# A nanobody at the active site of a thioredoxin

The surface this nanobody covers centres on the Trp-Cys-Gly-Pro-Cys motif of a thioredoxin from Bacteroidota, the motif with which thioredoxins reduce disulfides in other proteins. Beside the tryptophan lie a loop bearing an aspartate and an arginine, and a second loop whose backbone is open to hydrogen bonding. Nothing here comes from a binding measurement; every structure and outcome is a prediction.

Target sequence: MIAKFKNIINCKRPVLVDFYADWCGPCKQMPPILKQVKSELTENIKIIKVDVDRNPNIASKYKIRSIPTLMLFKDGELKWSGMGVRPASEVKSIVEQYL

Starting nanobody: QVQLVESGGGSVQAGGSLRLSCAASGQISDLYVAGWFRQAPGKEREGVAALKVSTGSTYYADSVKGRFTVSLDNAKNTVYLQMNSLKPEDTALYYCAAIPKKRKKKPTFEEADYWGQGTQVTVSA

Structure prediction before any mutation:
Amino acid sequence: MIAKFKNIINCKRPVLVDFYADWCGPCKQMPPILKQVKSELTENIKIIKVDVDRNPNIASKYKIRSIPTLMLFKDGELKWSGMGVRPASEVKSIVEQYL
Amino acid sequence: QVQLVESGGGSVQAGGSLRLSCAASGQISDLYVAGWFRQAPGKEREGVAALKVSTGSTYYADSVKGRFTVSLDNAKNTVYLQMNSLKPEDTALYYCAAIPKKRKKKPTFEEADYWGQGTQVTVSA
Repeated sequence: MIAKFKNIINCKRPVLVDFYADWCGPCKQMPPILKQVKSELTENIKIIKVDVDRNPNIASKYKIRSIPTLMLFKDGELKWSGMGVRPASEVKSIVEQYL
Repeated sequence: QVQLVESGGGSVQAGGSLRLSCAASGQISDLYVAGWFRQAPGKEREGVAALKVSTGSTYYADSVKGRFTVSLDNAKNTVYLQMNSLKPEDTALYYCAAIPKKRKKKPTFEEADYWGQGTQVTVSA
């Protein structure tokens, strides 16, 4: 739901969003990476997942054409996005820029 | 049962472009996911690009994102791979693959049921 999504990303904590789909093999590599990032940043980050096939309106609004895609939001605004699987160290470093 | 036949492979110099075609014998609308794998000598087969037929959502391997585009043409029952800015590292046998809609289990693209015979792409320095 777009309205619920907008409320979730409108947060002073950085919100990292994993856009994925069930058929996407590389997308399966993201959960352990994001678990690592969450364990290191703890309450300083909020991490959510969005299934682009179950949430086509969200995917369309943010023009998600490729998966996996990570997006980082703060105060409701998109701060960074990156396509493809990325190492936990890179993702953590990006989030730390917006703490 | 769907048969997949690749074409468009060949030799090209680095920086060049090629477009691969994959003709399907059945209706492409009967597919859940279609796309491309590649296998270089001595390496494991890897997914290159795939799309969900009903929505057009795609994925790309990190090594090809920004350079390759997967697409489909329902009227021609064909899946394409546009390959730009080719590198010697892209040299491989390229396979078309697909998952049927009727599959009860929700597989990843790596678990595709239909496979083509492959078309060779060779990129020289």

Residues are numbered sequentially along each chain, without an antibody numbering scheme. At the start, the binder's Tyr32 and Val33 in CDR1, Lys52 and Tyr59 in CDR2, and Phe109 in CDR3 gather around the target's Trp23. The binder's Thr58 pairs with the backbone of the target's Arg65 and Ile67, and its Thr108 rests on the target's Lys28. Each round makes one mutation in the running best, initially this design, and is judged against it.

## Around the target's Trp23

Round 1 puts leucine in place of Ala50 in the binder's CDR2, and the modelled interface deteriorates. The alanine only grazes the target's Trp23, which might suggest a gap to fill, but the leucine variant yields no reliable docked structure. The space probably cannot take a branched side chain, and alanine stays.

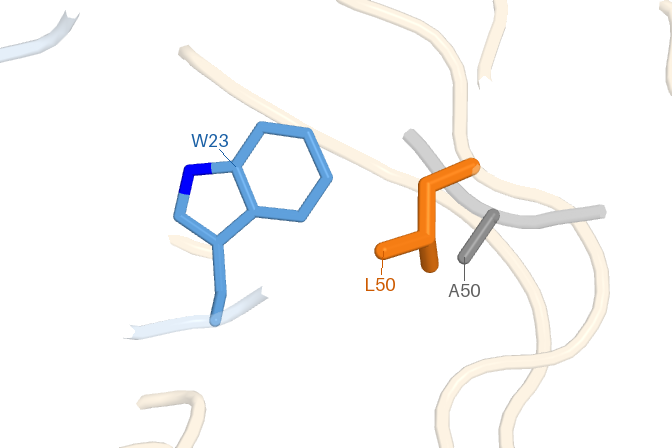
Leucine in place of Ala50 beside the target's Trp23, with the old side chain gray, the new one orange and target residues blue. These views use one predicted model apiece and draw its polar contacts as dashes; the discussion ignores those that don't recur across predictions.

In round 2, aspartate in place of Phe109 in the binder's CDR3 is predicted to weaken binding. Phenylalanine makes a backbone-to-backbone hydrogen bond with the target's Trp23; with aspartate, the complex cannot be modelled with confidence. Although aspartate has the same backbone atoms, a small charged group may be a poor support for the loop that presents them. The mutation is dropped.

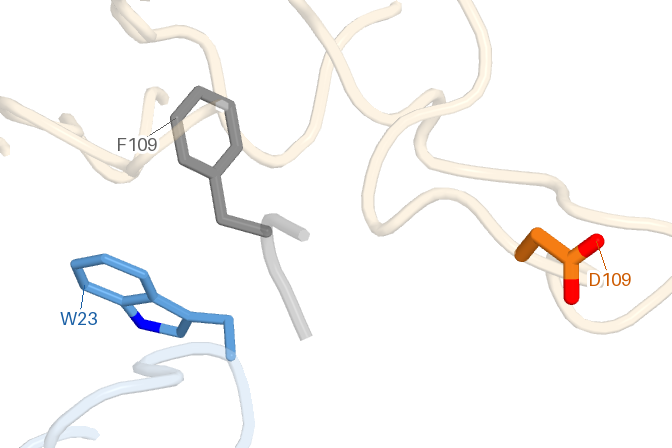
Aspartate in place of Phe109 near the target's Trp23, with the variant laid onto the earlier design's pose.

Arginine in place of Lys52, in the binder's CDR2, improves the modelled interface in round 3. Lysine lies against the target's Trp23 and Asp53 and forms a salt bridge with the latter. Arginine keeps the bridge and the tryptophan contact, though it no longer packs on the aspartate. Its flat guanidinium group may suit a site between a ring and a carboxylate, but no new contact accounts for the gain. This variant becomes the running best.

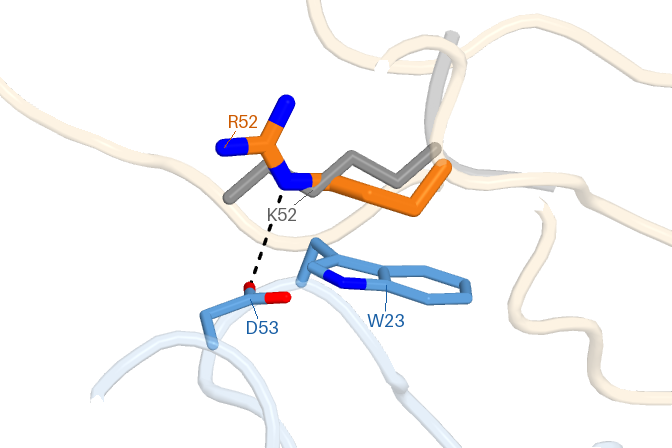
Arginine in place of Lys52, with the target's Trp23 and Asp53.

Round 4 tries tryptophan in place of Val33 in the binder's CDR1, which is predicted to diminish binding sharply. Valine sits against the target's Trp23, whereas the variant finds no dependable binding position. A bulky indole here likely competes for the room that the target's own indole needs. Valine is retained.

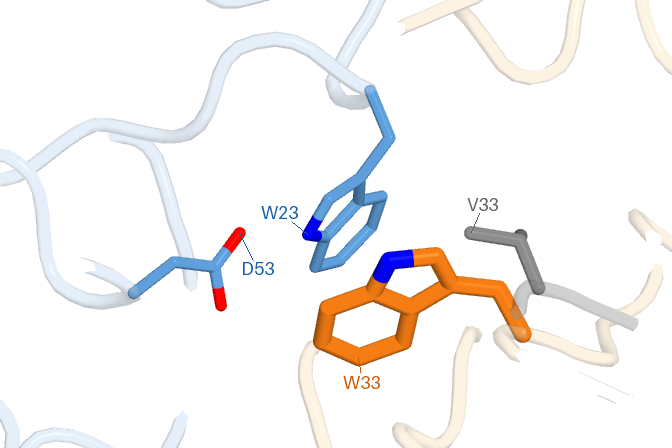
Tryptophan in place of Val33, with the target's Trp23 and Asp53.

With tyrosine in place of the binder's Arg52 in round 5, the modelled interface deteriorates severely. Arginine both touches the target's Trp23 and pairs with Asp53, while tyrosine gives no credible complex. A neutral ring cannot form the salt bridge that lysine and arginine share, and its rigidity may add to the difficulty. The running best keeps Arg52.

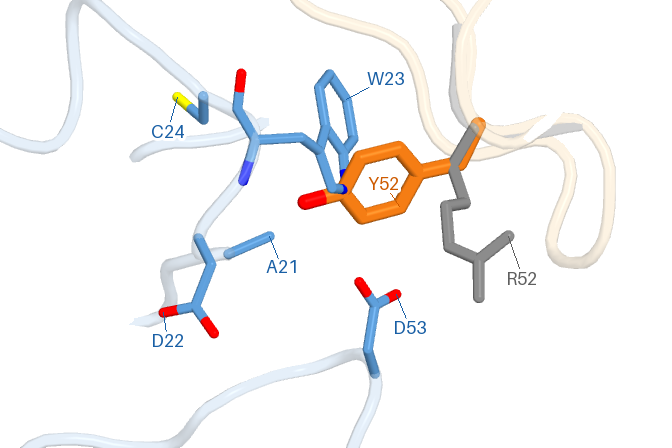
Tyrosine in place of Arg52, laid onto the earlier design's pose, with the target's Ala21, Asp22, Trp23, Cys24 and Asp53.

## The Arg65 loop and the CDR3 contact

Round 6 introduces tyrosine in place of Thr58 in the binder's CDR2 and is predicted to strengthen binding greatly. The backbone pairing with the target's Arg65 and Ile67 persists. Threonine's additional hydrogen bond to the Arg65 backbone disappears, and the tyrosine instead lies against Arg65 and Ser66. Covering this loop appears to be worth more than the polar contact given up. Tyr58 joins Arg52 in the running best.

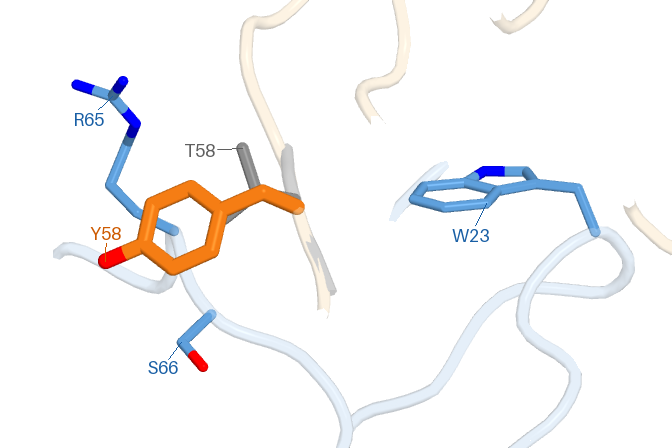
Tyrosine in place of Thr58, with the target's Trp23, Arg65 and Ser66.

Isoleucine in place of the binder's Phe109, in round 7, is predicted to diminish binding. The backbone hydrogen bond to the target's Trp23 survives, so the contacts do not explain the loss. Hydrophobicity alone seems insufficient at this position, and the mutation is set aside.

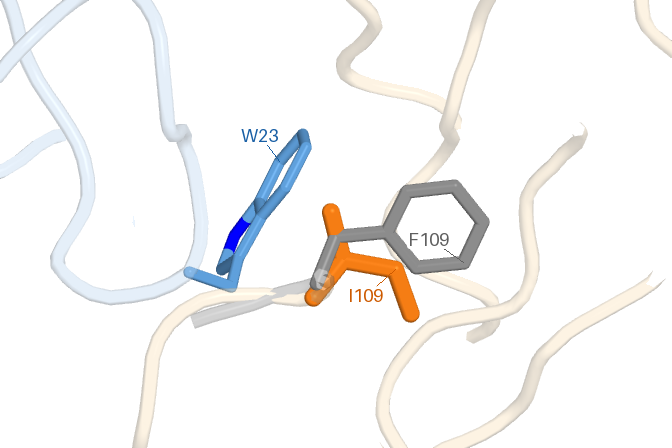
Isoleucine in place of Phe109, beside the target's Trp23.

Round 8 tests valine in place of Phe109, and the modelled interface deteriorates. Valine touches the target's Trp23 but lacks the backbone hydrogen bond. Elsewhere, the binder's Tyr32 leaves Trp23, its Ser57 settles against that residue, and its Tyr59 gains contact with the target's Ile67. These shifts suggest that the phenyl ring helps set how the nanobody sits. Phe109 remains.

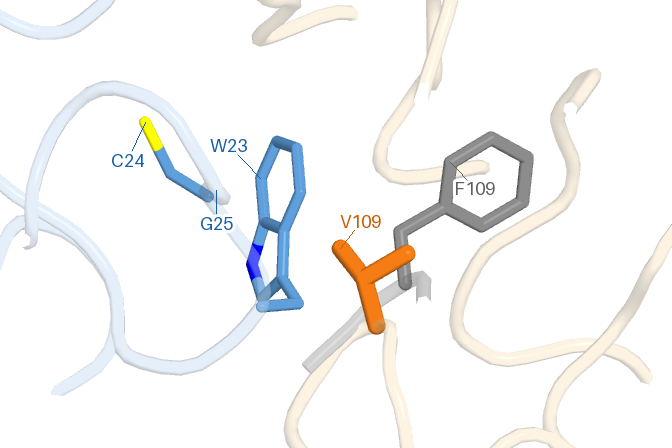
Valine in place of Phe109, with the target's Trp23, Cys24 and Gly25.

In round 9, methionine in place of the binder's Tyr58 is predicted to weaken binding substantially. The backbone still pairs with the target's Arg65 and Ile67, but the packing on Arg65 and Ser66 is gone, as is a contact between the binder's Ala50 and the target's Trp23. The flexible methionine chain may fail to settle on the loop. Tyrosine is kept.

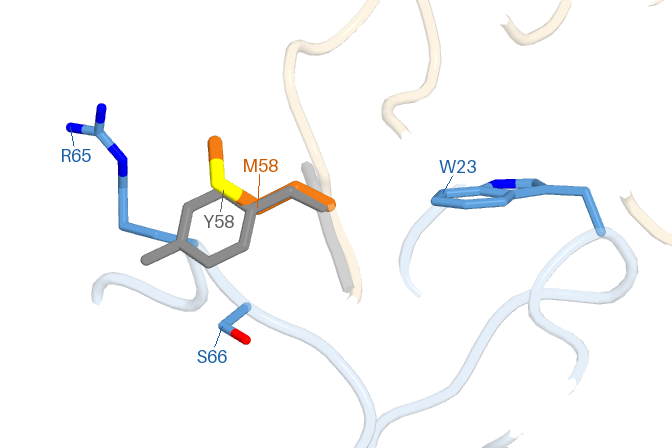
Methionine in place of Tyr58, with the target's Trp23, Arg65 and Ser66.

## Along the CDR2 strand

The modelled interface improves in round 10, with isoleucine in place of the binder's Ser57. Serine merely brushes the target's Trp23, Val52, Ile64 and Arg65. Isoleucine fits against Val52, Arg65 and Ile67, and the binder's Tyr32 gains packing on the target's Asp53. The likely explanation is that a nonpolar branch fills a hydrophobic recess that serine leaves mostly empty. The running best now carries Arg52, Ile57 and Tyr58.

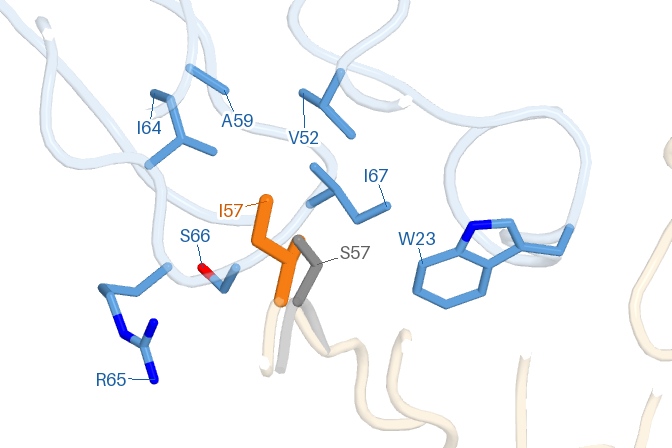
Isoleucine in place of Ser57, with the target's Trp23, Val52, Ala59, Ile64, Arg65, Ser66 and Ile67.

Round 11 places phenylalanine in place of the binder's Tyr59, leaving predicted binding about the same. Both rings cover the target's Trp23, Cys24 and Pro26. Phenylalanine also reaches Ile67, while the binder's Ala50 slips away from Trp23. The hydroxyl seems to matter little on this largely nonpolar patch, and the running best is unchanged.

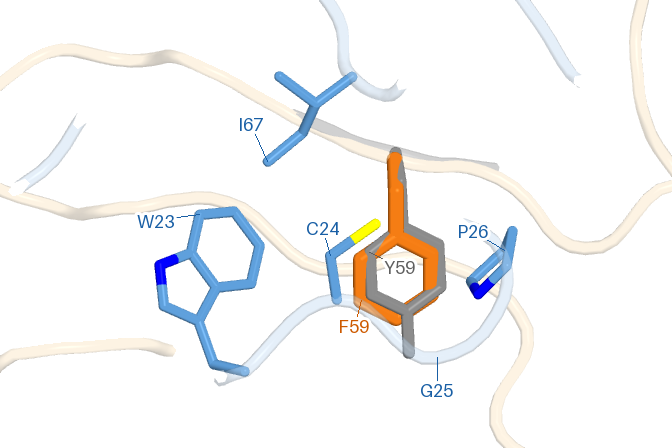
Phenylalanine in place of Tyr59, with the target's Trp23, Cys24, Gly25, Pro26 and Ile67.

Phenylalanine in place of the binder's Tyr58 makes no appreciable difference to the modelled interface in round 12. It preserves the backbone pairing with the target's Arg65 and Ile67 and the packing on Arg65 and Ser66. The benefit of tyrosine therefore appears not to depend on its hydroxyl. With nothing gained, Tyr58 stays.

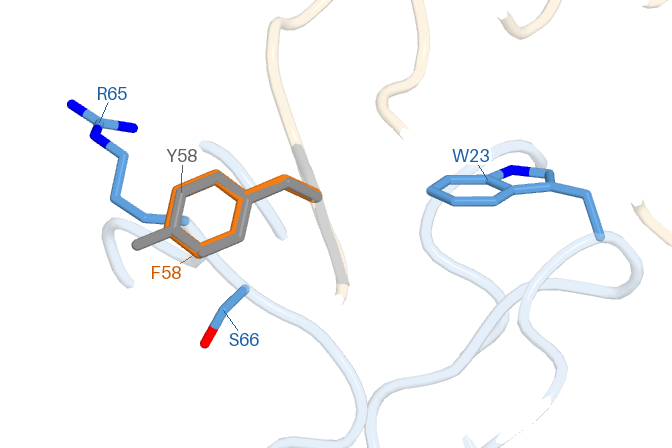
Phenylalanine in place of Tyr58, with the target's Trp23, Arg65 and Ser66.

In round 13, glutamate in place of the binder's Tyr59 is predicted to diminish binding. Glutamate still meets the target's Trp23, Cys24 and Pro26 and adds Ile67, and the binder's Ile57 now touches the target's Ser66. Proximity is a poor guide here: a carboxylate among nonpolar groups probably gives up water without finding a charged partner. The mutation is not carried forward.

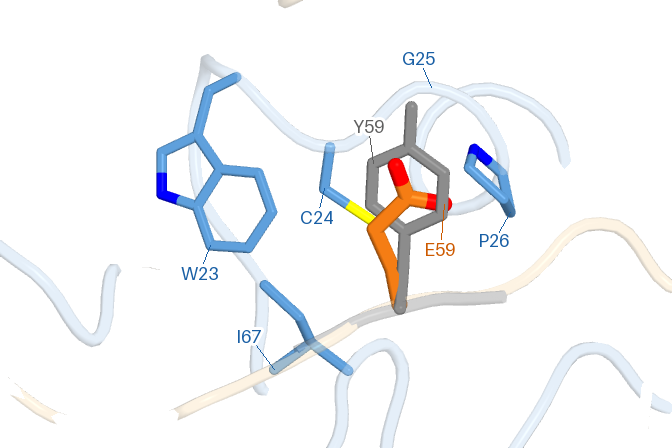
Glutamate in place of Tyr59, with the target's Trp23, Cys24, Gly25, Pro26 and Ile67.

Round 14 uses leucine in place of the binder's Tyr58, and the modelled interface holds steady. Leucine keeps the backbone pairing and lies on the target's Ser66, though no longer on Arg65. A ring is thus dispensable, at least with Ile57 present. Tyrosine, phenylalanine and leucine all cover Ser66, whereas threonine and methionine do not, which suggests that this contact is the important one. The running best retains tyrosine.

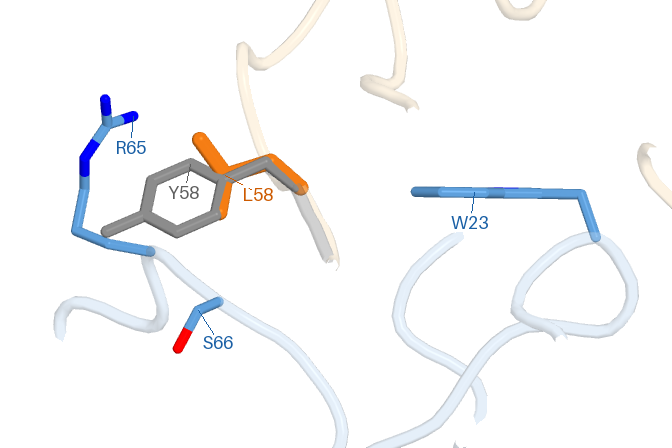
Leucine in place of Tyr58, with the target's Trp23, Arg65 and Ser66.

## The target's Asp53 and the rim of Trp23

Lysine in place of the binder's Arg52, in round 15, leaves predicted binding essentially level. Lysine maintains the contact with the target's Trp23 and the salt bridge to Asp53, and packs on Asp53 again. Arginine's advantage in round 3 does not reappear now that Ile57 and Tyr58 are present, so the shared positive charge looks more important than the choice between them. Arg52 is kept.

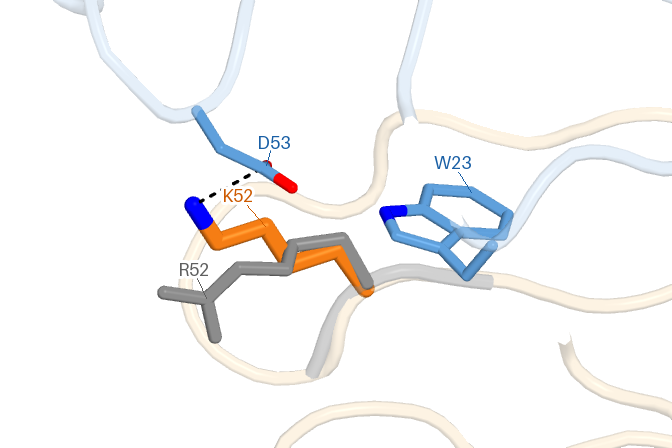
Lysine in place of Arg52, with the target's Trp23 and Asp53.

Round 16 puts lysine in place of Tyr32 in the binder's CDR1, with little effect on the modelled interface. Tyrosine rests on the target's Trp23 and Asp53 and hydrogen-bonds to the latter; lysine trades all this for a salt bridge to Asp53. Meanwhile the binder's Arg52 packs on Asp53, and its Lys106 on the target's Asp22. Gains and losses seem to cancel, and tyrosine stays.

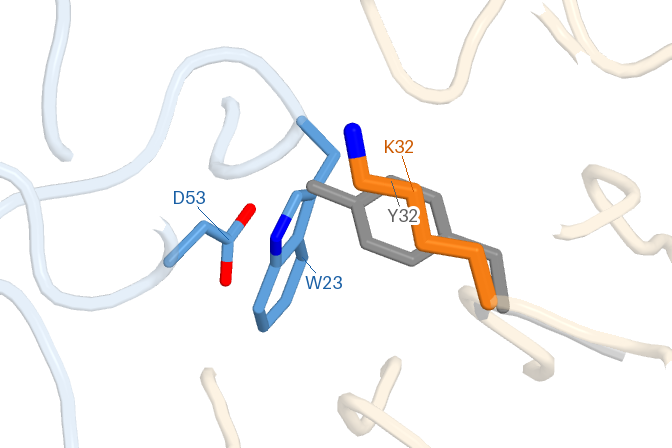
Lysine in place of Tyr32, with the target's Trp23 and Asp53.

With tryptophan in place of the binder's Phe109 in round 17, predicted binding is much as before. The backbone hydrogen bond to the target's Trp23 gives way to packing against it. Valine makes the same trade and fares worse, while isoleucine keeps the bond and also fares worse, so a large aromatic side chain seems to count for more than the bond. The running best keeps phenylalanine.

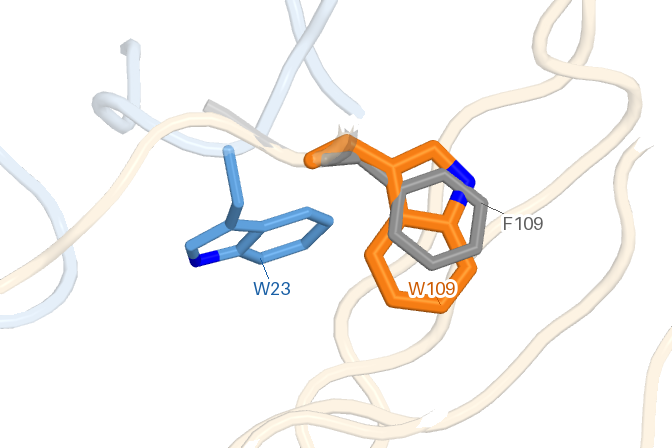
Tryptophan in place of Phe109, beside the target's Trp23.

In round 18, arginine in place of the binder's Tyr32 neither improves nor degrades the modelled interface noticeably. Arginine makes no lasting contact with the target, and the binder's Phe109 loses its backbone bond to the target's Trp23. As in round 16, the binder's Arg52 and Lys106 pack on the target's Asp53 and Asp22, respectively. Neighbours may be compensating, or position 32 may simply contribute little. The mutation is not adopted.

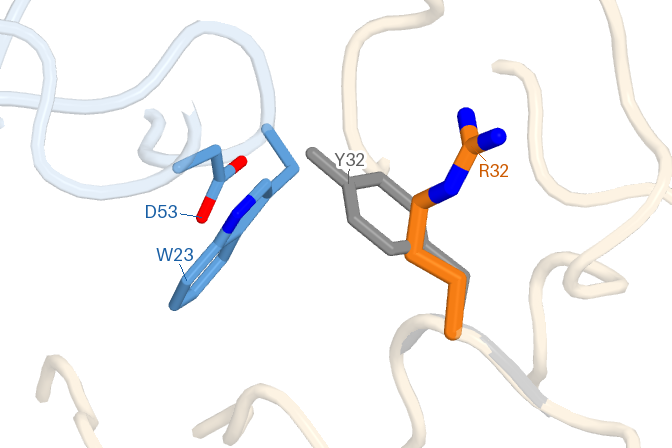
Arginine in place of Tyr32, with the target's Trp23 and Asp53.

## The interface as a whole

The best design overall comes from round 10 and has arginine in place of Lys52, isoleucine in place of Ser57 and tyrosine in place of Thr58, all in CDR2. Its interface is modelled with confidence, and it is predicted to bind far more strongly than the starting nanobody.

Final nanobody: QVQLVESGGGSVQAGGSLRLSCAASGQISDLYVAGWFRQAPGKEREGVAALRVSTGIYYYADSVKGRFTVSLDNAKNTVYLQMNSLKPEDTALYYCAAIPKKRKKKPTFEEADYWGQGTQVTVSA

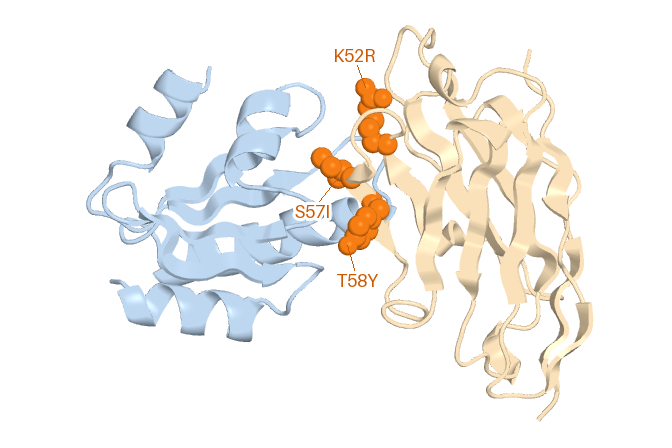
The whole final complex, with the target pale blue, the binder pale orange and the side chains that differ from the start as orange spheres.

The predictions favor a binder that surrounds the target's Trp23 and pairs its backbone with the target's Arg65 and Ile67. Along that strand, they favor isoleucine at binder position 57 against the target's Val52 and Ile67; tyrosine, phenylalanine or leucine at 58 over the target's Ser66; and an aromatic ring at 59 across the target's Trp23, Cys24 and Pro26. Binder position 52 is best served by arginine or lysine facing the target's Asp53, and position 109 by a large aromatic residue. Position 32 accepts tyrosine, lysine or arginine. The binder's Lys106 remains near the like charge of the target's Arg54, a possible liability that goes untested.

The predictions argue against added bulk at binder positions 33 and 50, tyrosine at 52, threonine or methionine at 58, acidic residues at 59 or 109, and branched aliphatic side chains at 109.